# Design review: a helical minibinder for a Chryseobacterium sorting domain protein

The target is a secretion system C-terminal sorting domain-containing protein from the Chryseobacterium group.

Target sequence: MKKLYSFFATVMVASGIFAQTVFNATFSDVSGTGGNDGGWSGGVANGTFTDGSSSYTTGGAWTLLKVYKGDGCLKVGTSSLKGSVTTPAITLTGNATLTFRAGAWNGANETTTLNVSATGATLSQANVTLVKGAFSTYTVDITGATGNVVLKFEAAAAGNNRFFIDDIKVTTGSLAVSDIKNAKAGSFVKNTFVKSDEITFGADVKDVKVYNMFGQVVKSASVKENGSVSVAELAKGNYIVTGTVNNEPVSQKILKD

Starting binder, 63 residues: DEREEELKRLMQEAEQLKIFAMRIQKRILEDAKNKSPKDRERAEKMAAAVQEEVEKSMAELAS

Here is the predicted structure of the unmutated complex.
Amino acid sequence: MKKLYSFFATVMVASGIFAQTVFNATFSDVSGTGGNDGGWSGGVANGTFTDGSSSYTTGGAWTLLKVYKGDGCLKVGTSSLKGSVTTPAITLTGNATLTFRAGAWNGANETTTLNVSATGATLSQANVTLVKGAFSTYTVDITGATGNVVLKFEAAAAGNNRFFIDDIKVTTGSLAVSDIKNAKAGSFVKNTFVKSDEITFGADVKDVKVYNMFGQVVKSASVKENGSVSVAELAKGNYIVTGTVNNEPVSQKILKD
Amino acid sequence: DEREEELKRLMQEAEQLKIFAMRIQKRILEDAKNKSPKDRERAEKMAAAVQEEVEKSMAELAS
Repeated sequence: MKKLYSFFATVMVASGIFAQTVFNATFSDVSGTGGNDGGWSGGVANGTFTDGSSSYTTGGAWTLLKVYKGDGCLKVGTSSLKGSVTTPAITLTGNATLTFRAGAWNGANETTTLNVSATGATLSQANVTLVKGAFSTYTVDITGATGNVVLKFEAAAAGNNRFFIDDIKVTTGSLAVSDIKNAKAGSFVKNTFVKSDEITFGADVKDVKVYNMFGQVVKSASVKENGSVSVAELAKGNYIVTGTVNNEPVSQKILKD
Repeated sequence: DEREEELKRLMQEAEQLKIFAMRIQKRILEDAKNKSPKDRERAEKMAAAVQEEVEKSMAELAS
């Protein structure tokens, strides 16, 4: 077990799971259709972004060409024009890992090459091959970053090379965990292994919500310190509990037995 | 071979935790999408807290 966990930890670091995040575009504020809702075709319903200087400013100034609102993601390109997504400047020196989720439009004549480029750094590859009708996670190494890095994601062909992109994330190589920044949350949930039918709390918690593995709210409450929430009716398994303690959002995974 | 198969299983567990977090974050942000800018900001902070909890949980799998 110890040898396997050490090997697992090495793979998780290589995959960027333990890396410090220096840029993270989740597009969670983009309210359209396609991609995350399982739709991999369709038009520009639910709006467009202005070409060039983008009306989308979350995380900084984006430059978008032929970009449309997906379901918490971006739809990029048309049947006749290539689209592109250019990030804000990312403050970065040295080496890092780029990860992103992307998938191709599910059309019979769609080509699937997505070009990835950078200014201010070197990328380990110039493109990825997308899967029609599915997100995949892609990993590209960044080296030699000189202080400001700008990433660009662009269809390789001028048309019928449409794609969805989500979760553009840049992380630095080694895990320098600053879990100290999370220590304020403290003893939010007292019993993270719930053998009784109650979750017990170590603080006053407003807006407690318990989520099942499908992301559904299965309990809502507010509690005082040492108060509890009954989960007797919930199936055995993993849940995430959220709440607000002293105006700070806190979260805890629990295992119900 | 056995080590490779167990590593694949642990990677699958880590991927499932990421999907779990993604589903919850999507729900949190969707529930707030028509609310005030302050409520949307709180939802974004809560979504970030969920992400951090899952990253912590994945790190615990490695230990």

The binder meets the target with two helices. Part of the site lies near the target's C terminus, where strands bearing Tyr211, Asn238 to Gly243 and Pro249 to Lys253 adjoin a loop containing Met213 and Phe214. The starting binder covers this surface with residues that include Phe20, Arg23 and Ile24 of helix 1, and Met46, Ala49 and Glu53 of helix 2. Both ends of the binder lie against the target's largely hydrophobic N-terminal stretch, from Leu4 to Phe18.

All structures and outcomes here come from a structural model, so they are plausible predictions that no experiment has checked.

## Helix 2 and the surface around target Phe18

The first design changes glutamate 55 to glutamine in helix 2, and the calculation rates it about level with the start. Glu55 has no stable partner, whereas Gln55 rests against target Phe18. The binder also repositions, and its Met58 reaches target Met12. A neutral amide should suit an aromatic neighbor better than a carboxylate does, but the added contacts bring no clear benefit, and the starting design stays.

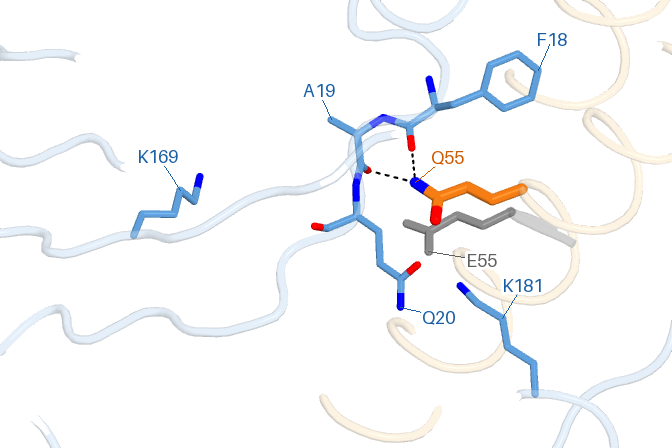
Glutamate 55 to glutamine, with the old side chain in gray, the new one in orange, and target residues including Phe18, Ala19 and Gln20 in blue. The close-ups each come from a single predicted structure, whose polar contacts are dashed; the text follows the consensus of the predictions, so the two can differ.

The next design combines methionine 22 to leucine in helix 1 with glutamate 55 to glutamine and lysine 56 to arginine in helix 2. It is expected to be a stronger binder than the start. In a shifted pose, Gln55 again meets target Phe18, and Arg56 lies against target Asn182 and hydrogen bonds to it, where lysine had no lasting contact. Position 22 stays out of the interface. Since the glutamine alone changes little, arginine's long reach and hydrogen bonding are a plausible source of the gain, although its effect is not isolated. All three mutations are carried forward.

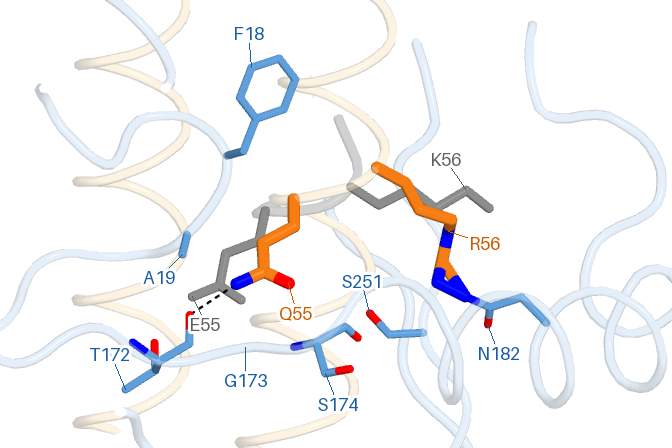
Glutamate 55 to glutamine and lysine 56 to arginine, shown with target Phe18, Ala19 and Asn182.

Mutating glutamate 52 to isoleucine, also in helix 2, is favored by the calculation over the best design so far. The glutamate makes no persistent contact, while the isoleucine sits against target Ile180, so pairing hydrophobic side chains probably helps. The accompanying movement may matter too: binder Gln51 gains target Phe18, while binder Met11 and Val50 lose target Val11 and Ile240, respectively. Ile52 is kept.

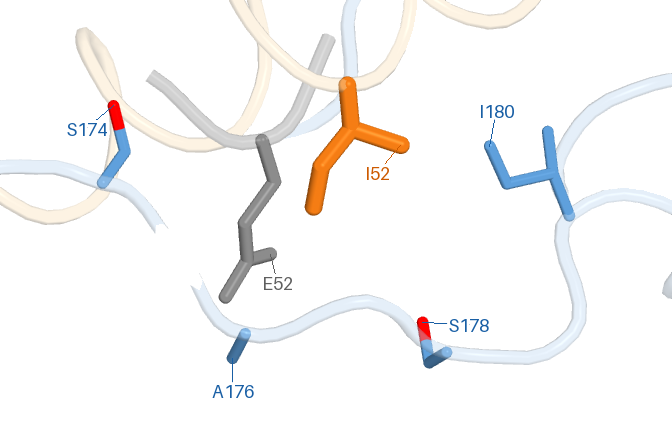
Glutamate 52 to isoleucine, with target Ser174, Ala176, Ser178 and Ile180.

Changing valine 54 to isoleucine in the same helix leaves predicted binding about where it is. Valine only grazes target Ile240, and the extra carbon of isoleucine lets it settle against that residue. The closer fit apparently adds too little to matter, so Val54 remains.

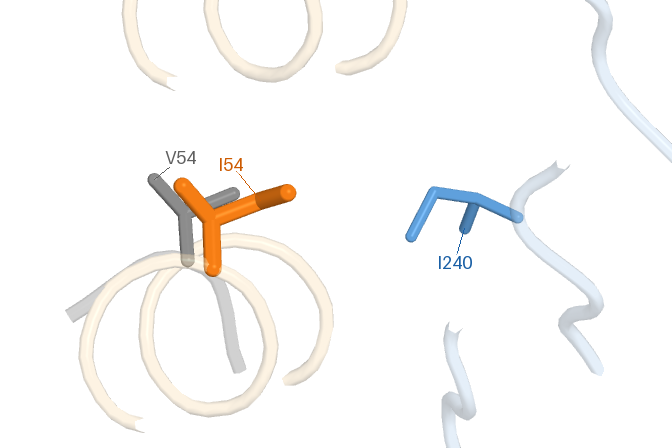
Valine 54 to isoleucine beside target Ile240.

Another design changes glutamine 25 to methionine in helix 1, with glutamate 44 to glutamine and alanine 62 to glycine in helix 2. The calculation has no clear preference between it and the best design so far. Met25 lies on target Phe18 as the glutamine does. Position 44 stays at the fringe, brushing target Gly94 and Leu175 as well as Thr93, and Gly62 trades alanine's packing against target Tyr5 for glancing contact with Lys2 and Tyr5. No substantial new contact forms, and none of the mutations is kept.

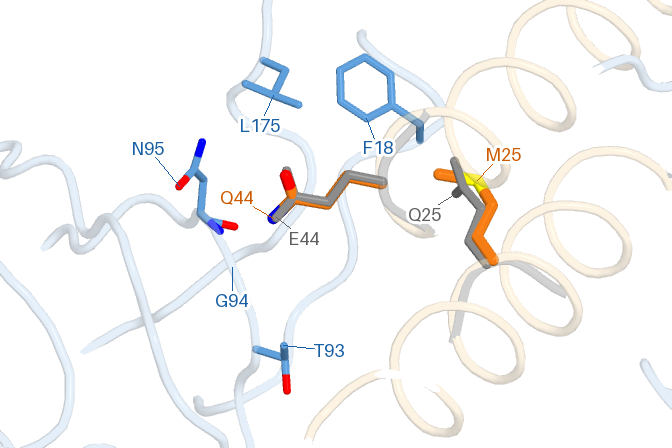
Glutamate 44 to glutamine and glutamine 25 to methionine, with the old binder laid onto the new pose, near target Phe18, Thr93, Gly94 and Leu175.

Glutamine 25 to methionine returns alongside serine 57 to glutamine and alanine 62 to proline in helix 2, and expected binding is again essentially unchanged. The pose moves, but position 25 keeps target Phe18 and position 57 keeps target Lys253. Pro62 gives up target Tyr5. Proline usually disrupts a helix, though it may cost little so near the chain's end. The best design so far stands.

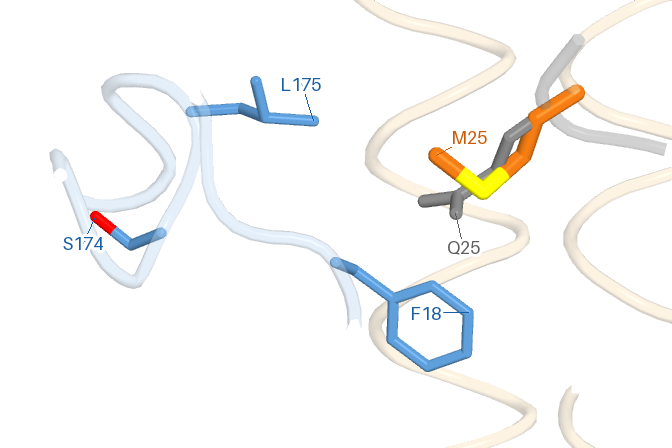
Glutamine 25 to methionine, with target Phe18, Ser174 and Leu175.

## The target's C-terminal strands

Changing glutamate 53 to leucine, serine 57 to leucine and methionine 58 to phenylalanine, all in helix 2, is disfavored by the calculation. Glu53 hydrogen bonds to target Gln252 and the backbone of Lys253. Leucine touches target Ile240, Ser251 and Gln252, but its side chain cannot form those bonds. Leu57 stays on target Lys253, and Phe58 exchanges target Met12 for Phe8 and Phe18.

As the binder shifts, its Leu7 gains target Phe7, its Ala49 backbone bonds to target Ser251, and its Gln51 leaves target Phe18. The lost hydrogen bonds at position 53 are a likely cause of the decline, though the other mutations may share the blame. The design is set aside.

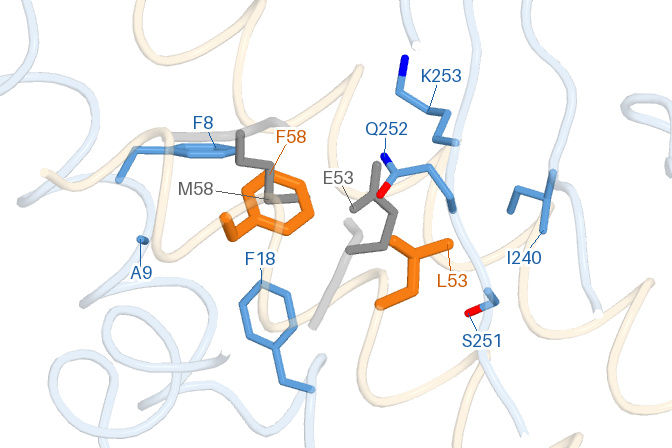
Glutamate 53 to leucine and methionine 58 to phenylalanine, with target Phe8, Phe18, Ile240 and Ser251 to Lys253.

A design with leucine 17 to phenylalanine in helix 1, plus glutamate 44 to proline and glutamate 53 to aspartate in helix 2, is expected to be a weaker binder than the best design so far. Phe17 keeps target Lys253 and adds Asn238, while Pro44 loses a marginal contact with target Thr93. Asp53 hydrogen bonds to target Ser251 and the backbones of Gln252 and Lys253, and in the altered pose binder Arg56 bonds to the Ser251 backbone.

With so much polar contact retained, the contacts do not explain the loss. The shorter aspartate may draw the helix into a poorer position, or proline may strain it. None of these mutations is retained.

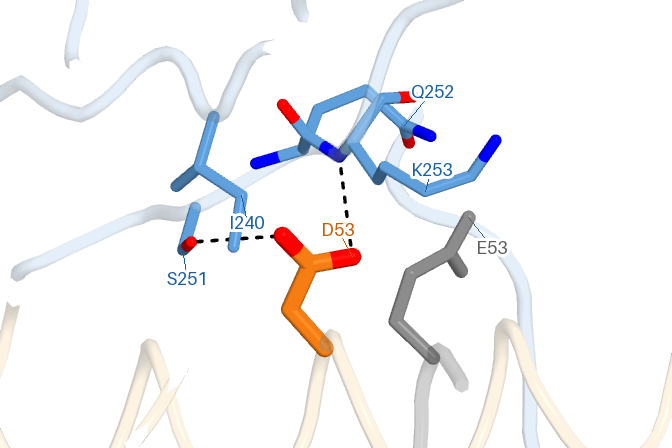
Glutamate 53 to aspartate, with target Ile240, Ser251, Gln252 and Lys253.

The single mutation of isoleucine 24 to valine, in helix 1, gives a design expected to bind more strongly. Both side chains lie against target Tyr211 and Ile240, but the binder resettles around the smaller one. Its Arg27 reaches target Tyr211, its Val50 regains target Ile240, and its Met58 meets target Phe18. Removing one carbon seems to let both helices seat better while preserving the hydrophobic contact. Val24 joins the best design so far.

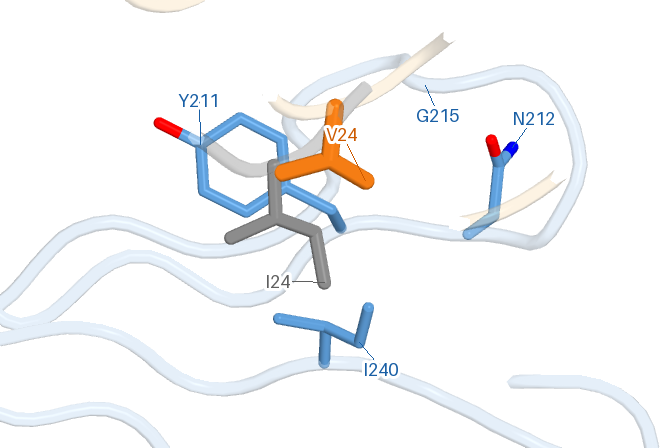
Isoleucine 24 to valine, with target Tyr211, Asn212, Gly215 and Ile240.

## The target's loops and N-terminal helix

In helix 2, lysine 45 to glycine, alanine 48 to histidine and glutamine 55 to tyrosine are together neither favored nor disfavored. Tyr55 keeps target Phe18, adds Ile17, Leu175 and Ile180, and hydrogen bonds to the Ile17 backbone. Gly45 skims target Pro249 as lysine does, and His48 loses alanine's faint contact with target Gln20. Glycine's poor helix propensity could be cancelling a benefit from tyrosine, but this design cannot separate the two. It is not taken forward.

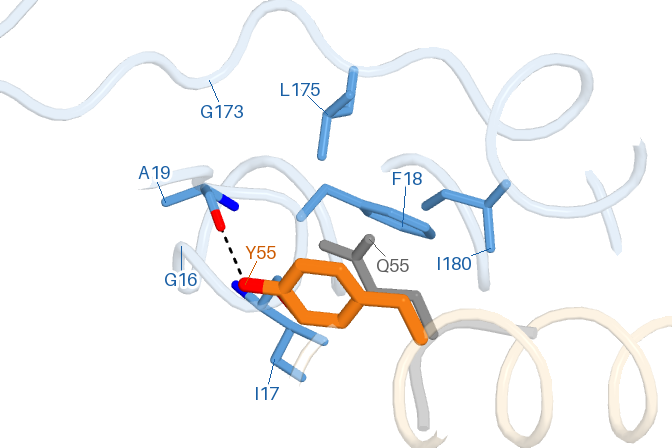
Glutamine 55 to tyrosine among target Ile17, Phe18, Leu175 and Ile180.

Mutating phenylalanine 20 to isoleucine in helix 1 makes little difference to the prediction. The ring spans target Tyr211 to Met213 and Asn238 to Ile240, whereas isoleucine reaches only Met213 and Ile240. The binder also moves, taking its Arg27 off target Tyr211 and its Met58 off target Phe18. Why these losses cost so little is unclear from the contacts, though the remaining hydrophobic packing may suffice. Phe20 stays.

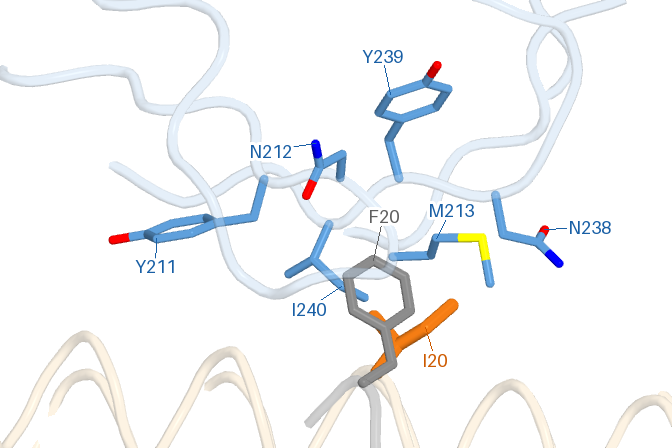
Phenylalanine 20 to isoleucine, with target Tyr211 to Met213 and Asn238 to Ile240.

One turn along helix 1, arginine 23 to lysine is expected to bind about as well as the best design so far. Lysine still lies against target Phe214 but lacks arginine's hydrogen bond to the target Met213 backbone. This suggests that the bond adds little, perhaps because water competes for it. Arg23 is left in place.

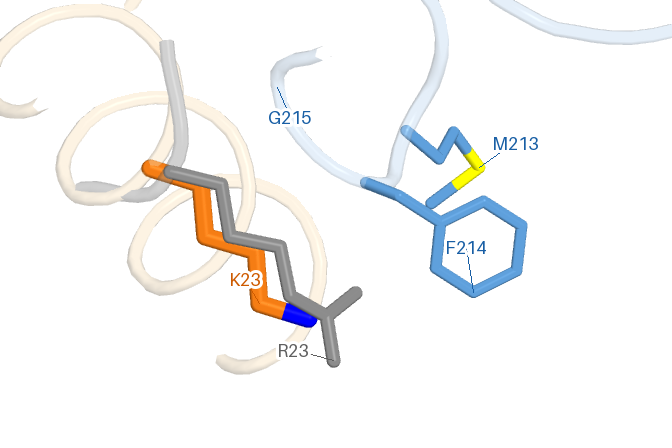
Arginine 23 to lysine beside target Met213, Phe214 and Gly215.

With arginine 3 to threonine and leucine 7 to phenylalanine in helix 1, and proline 37 to glutamine in helix 2, the calculation shows no real change. Thr3 drops arginine's slight contact with target Met1 and Leu4. Binder position 7 moves from target Leu4 to target Phe7 as the pose adjusts, and position 37 engages the target in neither form. Swapping one hydrophobic partner for another appears to be an even trade, and the mutations are not adopted.

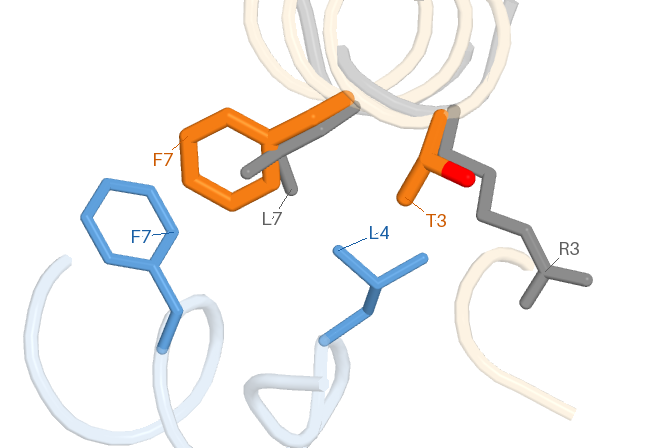
Leucine 7 to phenylalanine and arginine 3 to threonine, with the old binder laid onto the new pose, near target Leu4 and Phe7.

## Around target Ile240, Pro249 and Ile180

Combining phenylalanine 20 to tyrosine in helix 1 with alanine 49 to isoleucine and leucine 61 to tyrosine in helix 2 is strongly disfavored by the calculation. Tyr20 keeps most of phenylalanine's neighbors and hydrogen bonds to the backbones of target Tyr211 and Ile240. Ile49 retains target Pro249 and Val250 and adds Ile180, Asn182 and Ser251, while Tyr61 loses leucine's light touch on target Phe8.

The pose changes, and the contacts alone do not account for so large a drop. Burying a hydroxyl at position 20 may cost more than its bonds repay, or a branched side chain at 49 may wedge helix 2 out of position. The best design so far is unchanged.

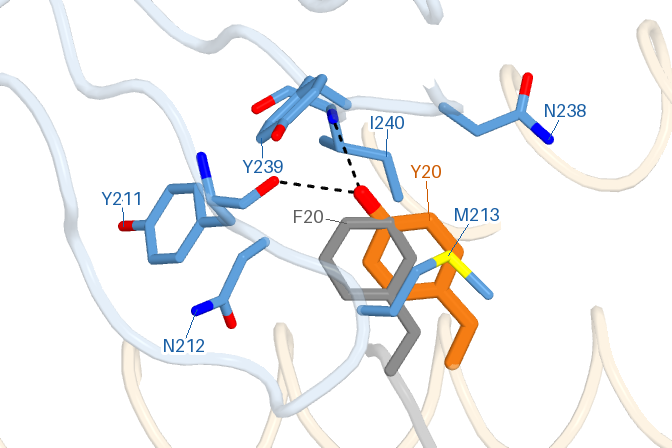
Phenylalanine 20 to tyrosine, with target Tyr211, Met213, Asn238 and Ile240.

Combining lysine 45 to arginine, serine 57 to glutamine and alanine 59 to leucine, all in helix 2, yields a design expected to be a stronger binder. Where lysine hardly reaches target Pro249, Arg45 rests on it and forms a salt bridge with target Glu248. Leu59 meets target Val177 and Ile180, a hydrophobic patch that alanine leaves unused. Gln57 lies on target Lys253, as serine does. The new contacts at 45 and 59 are the likeliest contributors, although neither is tested alone. All three mutations are kept.

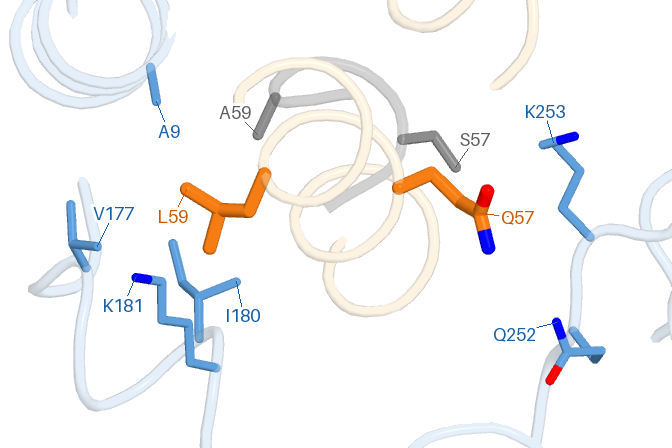
Alanine 59 to leucine and serine 57 to glutamine, with target Val177, Ile180, Gln252 and Lys253.

## The whole interface

That design is the best overall. The calculation favors it over the start by a wide margin and predicts its interface with confidence.

Final sequence: DEREEELKRLMQEAEQLKIFALRVQKRILEDAKNKSPKDRERAERMAAAVQIEVQRQMLELAS

It differs from the start at Leu22, Val24, Arg45, Ile52, Gln55, Arg56, Gln57 and Leu59. Some earlier contacts do not survive: binder Ile52 no longer has a steady hold on target Ile180, and binder Arg56 now lies against target Ala185 instead of Asn182. Binder Gln51 and Gln55 both hydrogen bond to the backbone of target Phe18.

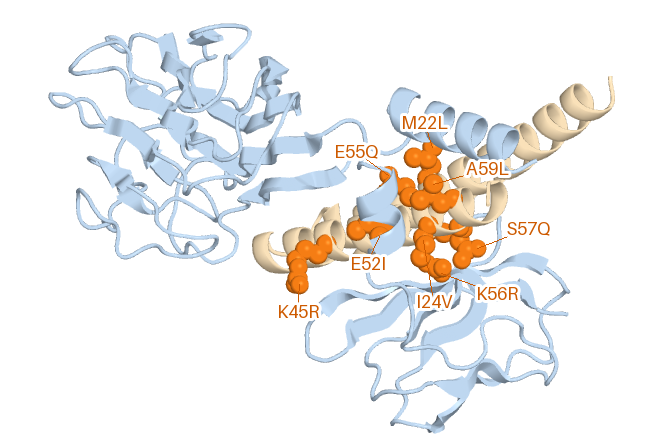
The final complex, with the target in pale blue, the binder in pale orange, and side chains that differ from the start as orange spheres.

The predictions favor a binder that covers target Tyr211 and Ile240 with closely fitting hydrophobic side chains: phenylalanine or isoleucine at binder position 20, valine in preference to isoleucine at 24, and support from Ile28 and Val50. Along target Glu248 to Lys253, the favored binder presents arginine at 45 for a salt bridge, methionine at 46, a small alanine at 49 and a hydrogen-bonding glutamate at 53. Its glutamines at 51 and 55 engage the target's Phe18 loop, its leucine at 59 covers target Val177 and Ile180, and its nonpolar residues at 7, 10, 11 and 58 meet the target's N-terminal helix.

The predictions argue against combinations that replace binder Glu53, put proline at 44, or pair tyrosine at 20 with a bulkier residue at 49, though each warning comes from a design with several mutations. They do not reliably reward extra contacts or larger side chains, and seem instead to favor residues sized to let both helices settle onto the target.